User: The target is glycine cleavage system H protein 2, mitochondrial-like isoform X1.

Target sequence: MLLNLNFCVLKDLKYADTHEWVKVEGDSATIGITDHAQDHLGDVVYVELPEVGATVSQGKNFGAVESVKATSDINAPVSGEILQVNDELSEKPGFVNGSPYEKGWIIKVKISDPSELNSLMDDEKYKKFCEEEGKH

Starting binder: SVRARYLRAYRRYDEAREILQIILQAIRAVKRLMERHGASGALRALLAYLQSLAEYHRAILRREYREYQREEEAYERWLRRRRRQ

This is the structural model for those sequences.
């Protein structure tokens, strides 16, 4: 009845080693932070959101999450132009905690370099990465 | 009582969280005004003040969260001991 994992990893997403997820839909992508990331951050009090039309670059921060424990950058897992920002997070930052893969999405981008997806992990590699990270 | 300390710690933590959230929302609003109307000296000064206030209240939130966690643990230990007696 209760799942035996500390966190959920979805099958059809790509993942960065800084714990962002990517859902690719044609030439665009939706981006958020993983269940693993929100669990380690604790209660999210604020999400610093970028503006529509801004450019993001793979590996560079585009926003931040303020939690009860820490302030953490959100890094772009792929390069592109921001098409949409989840403005609900300005009033309901807890969606990042309670619904990281659905209501907690952060930006949607038009992907500018699809080859960058090759450097991201699938669900099985990401699970393994999280297990190795927790050994320390 | 242990329960009363726990509830007071939770209330202090929750208030600290809400205060920081309001300050960060104000910072966002000022940044948007600066983008639309230019970064006047007054807006830059207000932003700097709010950022300093956010740092101050971030420290408060961290402290109150730790205190709340300690009191929660103490209350849970008290509950476990009571069930054995």
């Amino acid at each position: 009845m209760l799942l035996n994992l500390n966190f959920c990893v979805l099958k059809d997403l790509k993942y960065a080693d800084t714990h962002e997820w990517v859902k690719v839909e044609g030439d665009s992508a939706t981006i958020g932070i993983t269940d693993h990331a929100q669990d380690h951050l604790g209660d999210v009090v604020y999400v610093e959101l970028p503006e529509v039309g801004a450019t993001v670059s793979q590996g560079k921060n585009f926003g931040a999450v303020e939690s009860v424990k820490a302030t953490s950058d959100i890094n772009a897992p792929v390069s592109g132009e921001i098409l949409q920002v989840n403005d609900e997070l300005s009033e309901k930052p807890g969606f990042v905690n309670g619904s990281p893969y659905e209501k907690g999405w952060i930006i949607k981008v038009k992907i500018s370099d699809p080859s960058e997806l090759n450097s991201l992990m699938d669900d099985e590699k990401y699970k393994k990465f999280c297990e190795e990270e927790g050994k320390h | 009582s242990v329960r009363a300390r726990y509830l007071r710690a939770y209330r202090r933590y929750d208030e600290a969280r809400e205060i920081l959230q309001i300050i960060l929302q104000a910072i966002r609003a000022v940044k948007r005004l600066m983008e639309r109307h230019g970064a006047s000296g007054a807006l830059r000064a207000l932003l700097a003040y709010l950022q300093s206030l956010a740092e101050y209240h971030r420290a408060i939130l961290r402290r109150e969260y730790r205190e709340y966690q300690r009191e929660e643990e103490a209350y849970e230990r008290w509950l476990r001991r009571r069930r054995r007696q």

Expert: Every structure, gain, loss and neutral result here is computed, not measured.

User: What do the binder mutations L20→F, L24→M, Q25→R and R62→M do?

Expert: Predicted affinity is lower. On the binder's second helix, R62 forms a salt bridge with target E66 and hydrogen-bonds to the target backbone from S67 to K69. Methionine can do neither and only rests against target V68. On the first helix, F20 keeps leucine's partners, M24 loses target E66, and R25 merely grazes target Y46 and S90. The starting design remains the baseline.

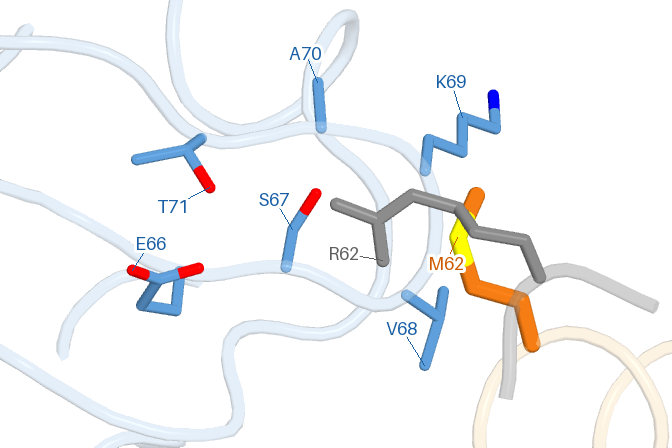
R62→M near target E66 to T71, with the old side chain gray, the new one orange and target residues blue. Here and below, any dashes link polar atoms that lie close in one sampled model; the text goes by what most predictions agree on, which may be fewer bonds.

User: What about E35→M, R58→K, L61→K and Y65→F?

Expert: The result is a large predicted loss, with the binder in a different pose. The original R58 pairs with target E66, L61 covers target V68, and Y65 lies against target V68 and K69. Now positions 35, 58 and 61 make no lasting contact, and F65 meets target C8. Putting a charge against the valine may contribute.

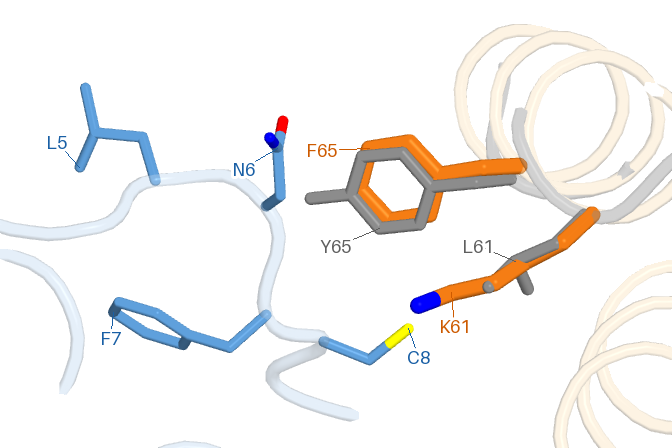
Y65→F and L61→K near target L5 to C8, with the old binder laid onto the new pose.

User: And Y13→N with R28→A?

Expert: This mutant is far less likely to bind, by the model, and has no reliable placement. In the baseline, Y13 hydrogen-bonds to target D43 and touches target V68, while R28 hydrogen-bonds to target S90. The shorter replacements probably cannot span those gaps.

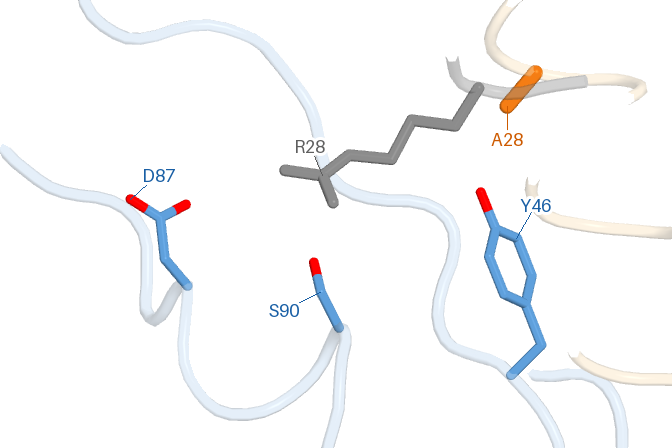
R28→A beside target Y46, D87 and S90.

User: How does the combination R17→G, R62→N and Y65→S fare?

Expert: It is predicted to bind much worse, and its pose is uncertain. Glycine removes the side chain touching target V45 and may weaken the first helix. Asparagine and serine offer less surface to the target loop around V68 and K69.

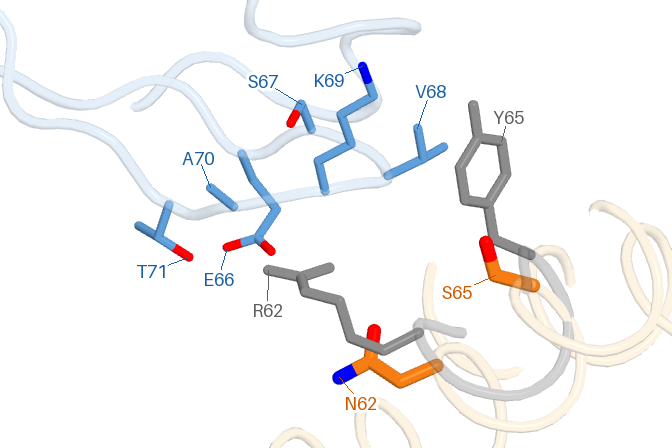
R62→N and Y65→S near target E66 to T71, with the mutant laid onto the baseline pose.

User: What happens with I19→A and L20→F?

Expert: They give a predicted gain and become part of the baseline. Position 19 has no stable target contact before or after. F20 meets target V45 and E66 as leucine does, and its broader ring may cover that strand surface better, though the two mutations are not separated. Binder L61 also gains target V45, while R62 loses its salt bridge to target E66.

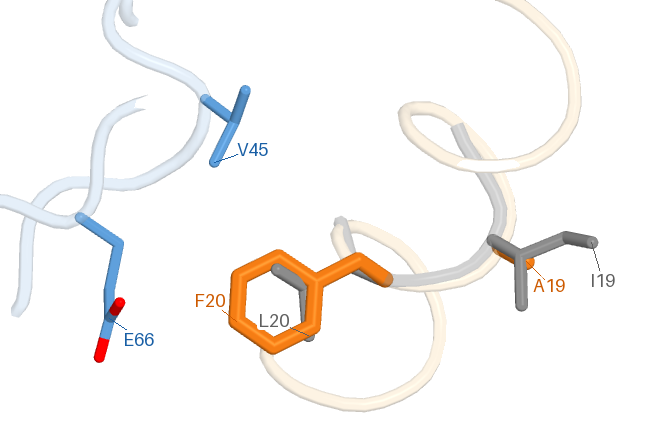
L20→F and I19→A, with target V45 and E66.

User: What follows from R32→F and Y65→V?

Expert: Predicted affinity is much lower, with no dependable pose. Phenylalanine cannot reproduce R32's salt bridge with target E51. Valine is short and less suited to a helix, so it probably cannot replace Y65's ring against target V68 and K69.

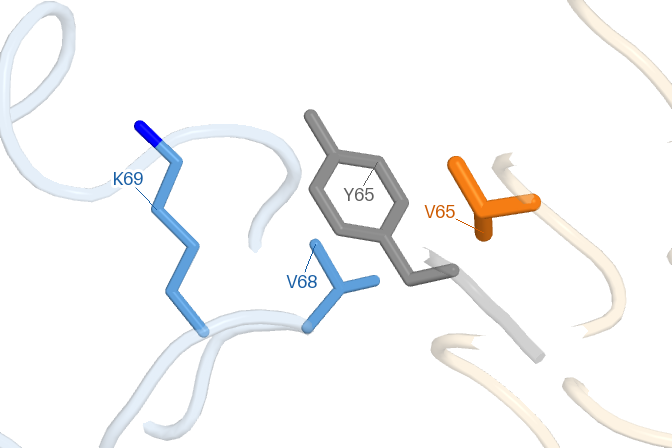
Y65→V beside target V68 and K69.

User: Suppose the mutations are L24→M, R58→Y, R62→E and Y65→L.

Expert: That brings a large predicted loss, and the model cannot place the binder confidently. Position 24 normally meets target Y46 and E66. The other mutations remove R58's bridge to target E66, R62's hydrogen bonds to the loop backbone and Y65's ring. Changing so much around one target loop may leave too little to hold it.

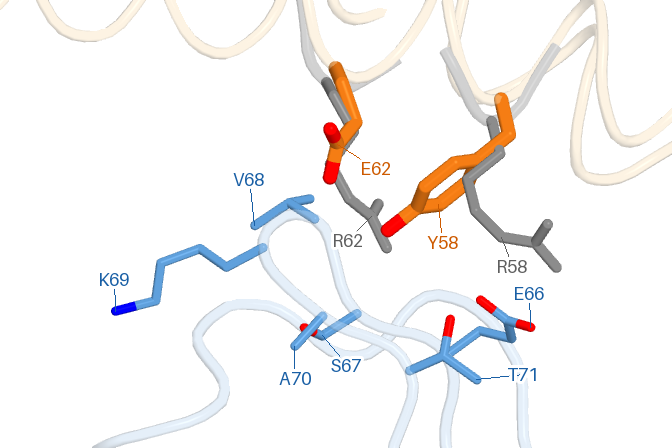
R62→E and R58→Y near target E66 to T71, with the mutant laid onto the baseline pose.

User: How about Q21→R, Q25→Y, E35→H and R58→E?

Expert: By the model, this mutant is much less likely to bind, and its position is unresolved. Q21 and Q25 hydrogen-bond to the backbone of target V45 and S90, respectively, where bulkier residues may not fit. E58 would face target E66 with a like charge. Removing the acid at 35, near target E51, does not offset the other changes.

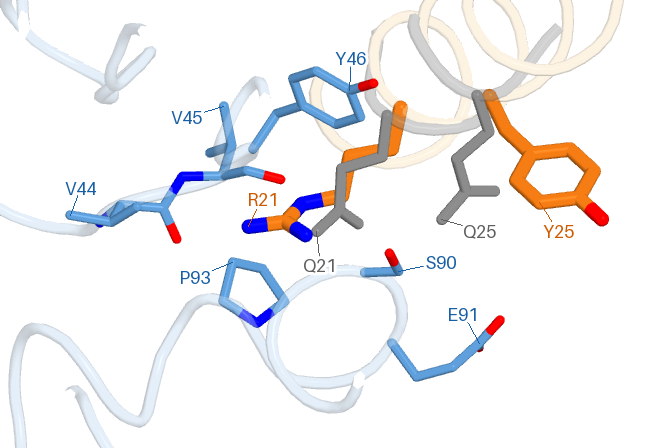
Q21→R and Q25→Y near target V45, Y46 and S90, with the mutant laid onto the baseline pose.

User: What is the effect of Q21→D, L24→H and Y65→F?

Expert: Predicted affinity is far lower, and no trustworthy pose emerges. Aspartate lacks the amide that lets Q21 donate a hydrogen bond at target V45. Histidine puts a rigid ring against target Y46 and E66, and F65 lacks tyrosine's hydroxyl. Any of these could matter.

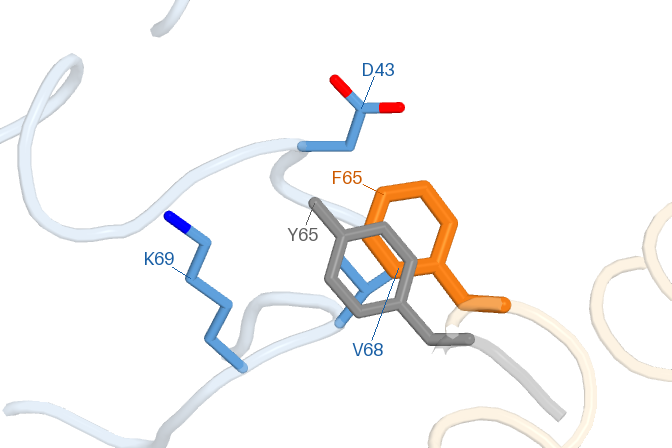
Y65→F near target D43, V68 and K69.

User: And L24→M, R28→T and Y49→F?

Expert: This mutant is predicted to bind worse. M24 keeps target Y46 but loses target E66. T28 gives up arginine's hydrogen bond to target S90 and only brushes that residue and target Y46. Binder position 49 stays off the interface, while R32's bridge to target E51 disappears. R62 regains its bridge to target E66, apparently without making up the difference.

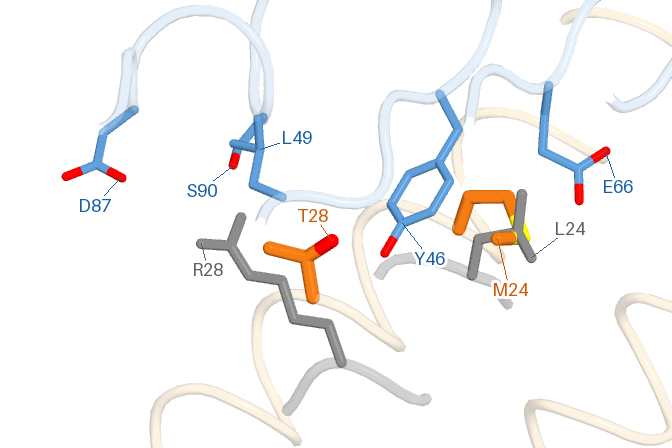
R28→T and L24→M near target Y46, E66 and S90.

User: What do F20→Y and R28→V do?

Expert: They cause a large predicted loss and leave the pose in doubt. Tyrosine adds a hydroxyl where F20 lies against target V45 and E66, and burying that group could be costly. Valine cannot make R28's hydrogen bond to target S90.

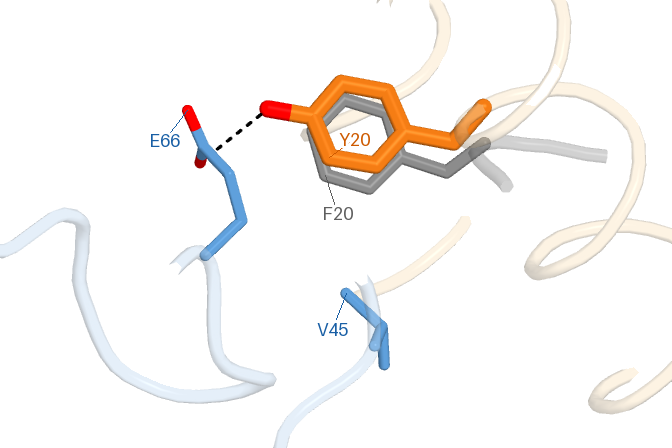
F20→Y beside target V45 and E66.

User: Where do L24→I, R32→L and R62→L lead?

Expert: The binder is predicted to bind far worse. I24 preserves the contacts with target Y46 and E66, but L32 loses the bridge to target E51. L62 just skims target V68 and K69, without arginine's backbone hydrogen bonds. R28 and R58 find new target backbone partners, yet the loss suggests that leucine suits one or both of these polar sites poorly.

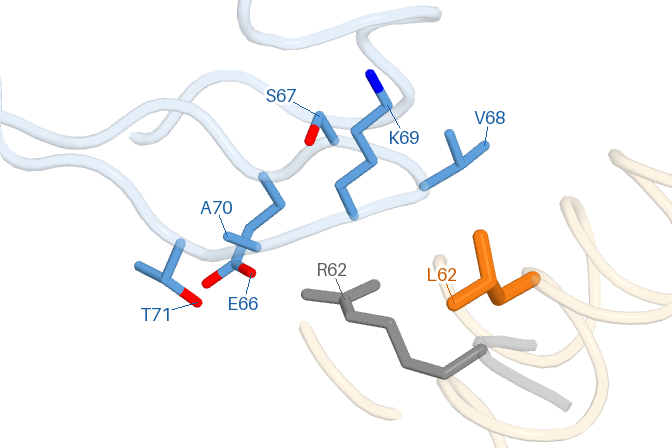
R62→L near target E66 to T71.

User: What if F20→Y is paired with E35→D?

Expert: Predicted affinity is much lower, without a credible pose. D35 retains the negative charge near target E51 but favors a helix less than glutamate. Both mutants carrying Y20 suffer large losses, which casts suspicion on a hydroxyl beside target V45 and E66 without isolating it.

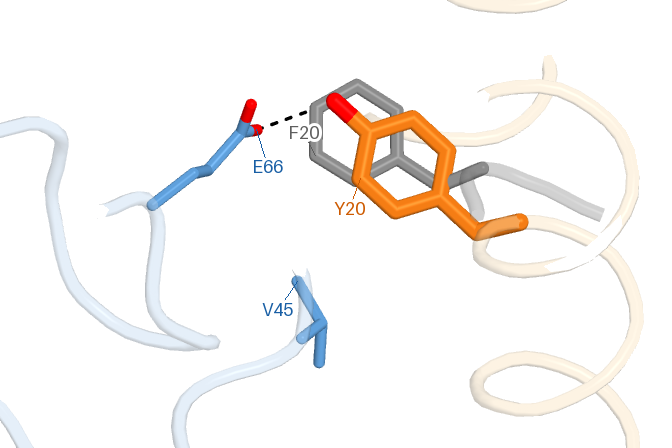
F20→Y with target V45 and E66.

User: How do K31→Y and L61→W turn out?

Expert: The mutant is far less likely to bind, by the model, and finds no settled position. K31 has only slight contact with target E48, though tyrosine removes a complementary charge there. L61 fits against target V45 and V68, where tryptophan may be too bulky.

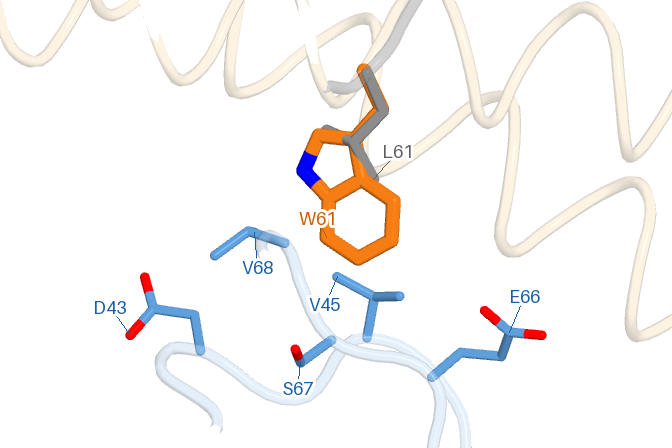
L61→W near target V45 and V68, with the mutant laid onto the baseline pose.

User: What about L24→Q, R28→T and R62→E?

Expert: Predicted affinity is higher, making this the new baseline. Q24 keeps target Y46 and E66, and its amide may suit that partly polar surface. T28 hydrogen-bonds to target Y46 instead of S90. E62 gives up the backbone hydrogen bonds but lies against the oppositely charged target K69. Meanwhile, K31 gains a salt bridge to target E48, and R32 a hydrogen bond to the backbone of target L49. T28 and E62 each appear in an earlier predicted loss, so their value seems to depend on the accompanying mutations.

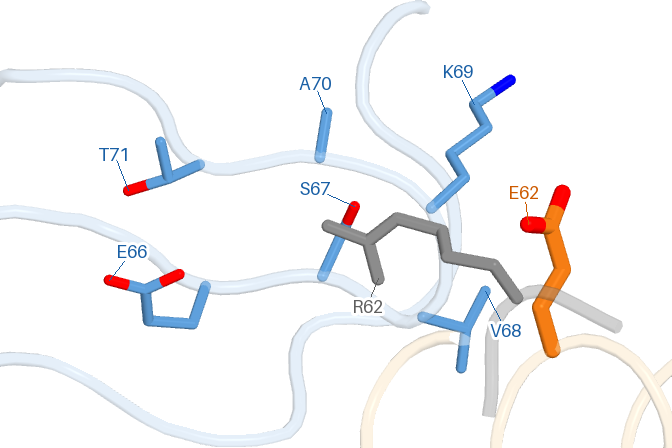
R62→E near target E66 to T71.

User: From there, what do E35→S and E62→I do?

Expert: They produce a large predicted loss, with no convincing pose. Isoleucine removes the negative charge beside target K69. Serine removes a possible repulsion with target E51, but may also weaken the first helix.

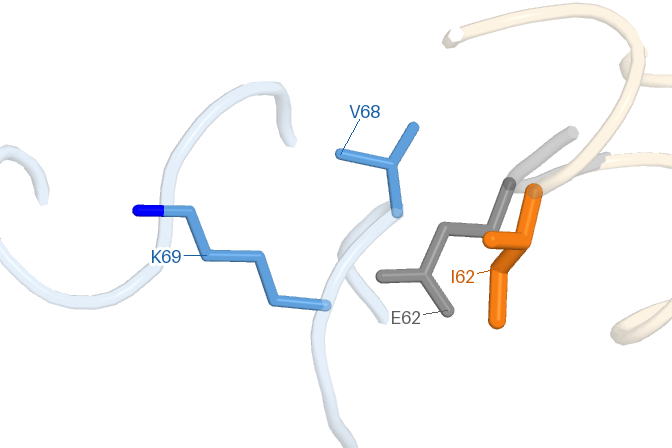
E62→I beside target V68 and K69.

User: And Q24→M, K31→E, L61→K and Y65→M?

Expert: This mutant is predicted to bind much worse and cannot be placed reliably. M24 drops the amide beside target Y46 and E66. E31 would repel target E48, and K61 brings a charge to target V45 and V68. M65 cannot make the hydrogen bond that Y65 forms with target D43 in this baseline.

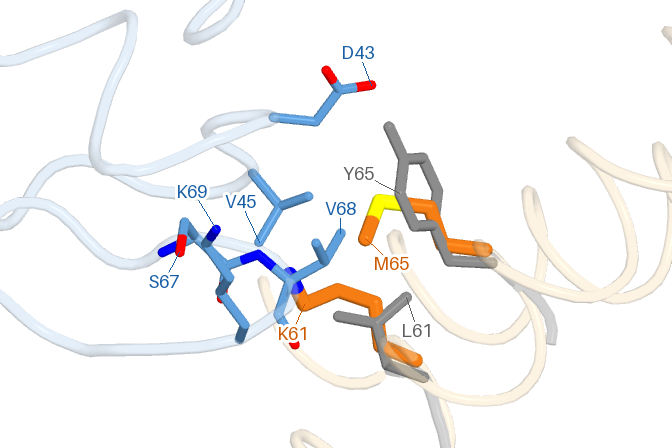
Y65→M and L61→K near target D43, V45 and V68, with the mutant laid onto the baseline pose.

User: What comes of R17→V, Q25→R, R66→D and Q69→K?

Expert: There is a predicted gain, and these mutations join the baseline. V17 keeps the contact with target V45, now between two nonpolar side chains, and R25 rests against target Y46 as glutamine does. Binder positions 66 and 69 make no lasting target contact. Y13 regains target V68, while L61 loses target V45 and Y65 loses its hydrogen bond to target D43. These contacts do not clearly explain the gain.

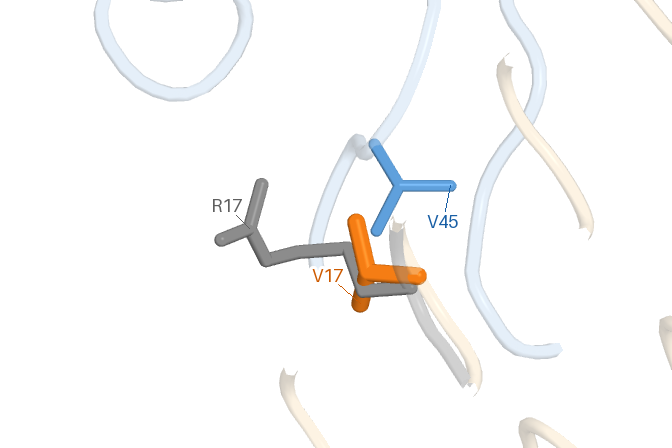
R17→V beside target V45.

User: What about I23→V and S52→R?

Expert: Predicted affinity is essentially unchanged, so the baseline stays. Neither position holds a target contact before or after, which probably explains the neutral result. Elsewhere, E62 picks up target V68, Y13 loses it, and T28 loses contact with target E48.

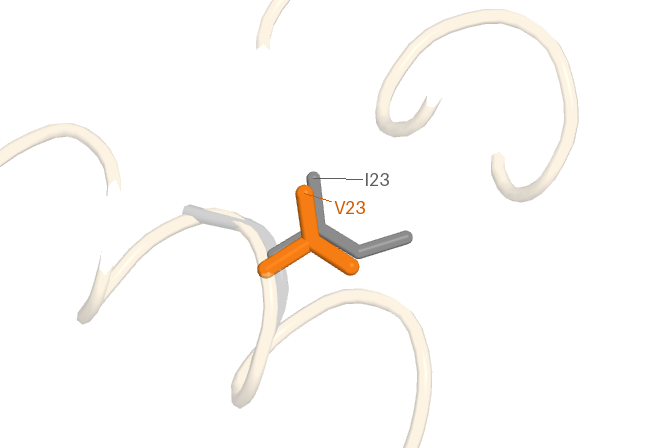
I23→V, with no target residue close enough to be drawn.

User: Which design is best overall?

Expert: The current baseline is predicted to bind far better than the start. It carries I19→A, L20→F, L24→Q, R28→T, R62→E, R17→V, Q25→R, R66→D and Q69→K.

Its sequence is: SVRARYLRAYRRYDEAVEAFQIIQRAITAVKRLMERHGASGALRALLAYLQSLAEYHRAILEREYDEYKREEEAYERWLRRRRRQ

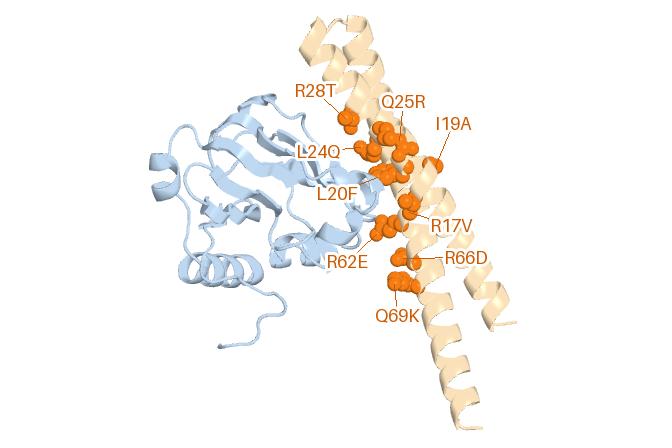
The final complex, with the target pale blue, the binder pale orange and side chains that differ from the start as orange spheres.

User: What does this target want from a binder?

Expert: The predictions favor nonpolar cover for the target's two exposed valines: binder V17 and F20 over V45, and binder Y13, L61 and Y65 around V68. Beside them, Q21 hydrogen-bonds to the backbone of target V45, while Q24, R25 and T28 surround target Y46, with threonine supplying a hydrogen bond.

They also favor positive side chains facing the target's acids. In the final model, binder K31 pairs with E48, R36 with E51 and R58 with E66. R32 hydrogen-bonds to the backbone of target L49, and R58 to that of target S67 and A70. R58 thus holds the loop that R62 holds at the start, which may be why glutamate is acceptable at 62.

The predictions argue against acids at binder positions 31 and 58, nonpolar residues at 32 and 62, tyrosine at 20, methionine at 24, lysine or tryptophan at 61, and replacing Y13, Q21 or Y65. Every mutation comes with others, so these preferences are inferences from combinations.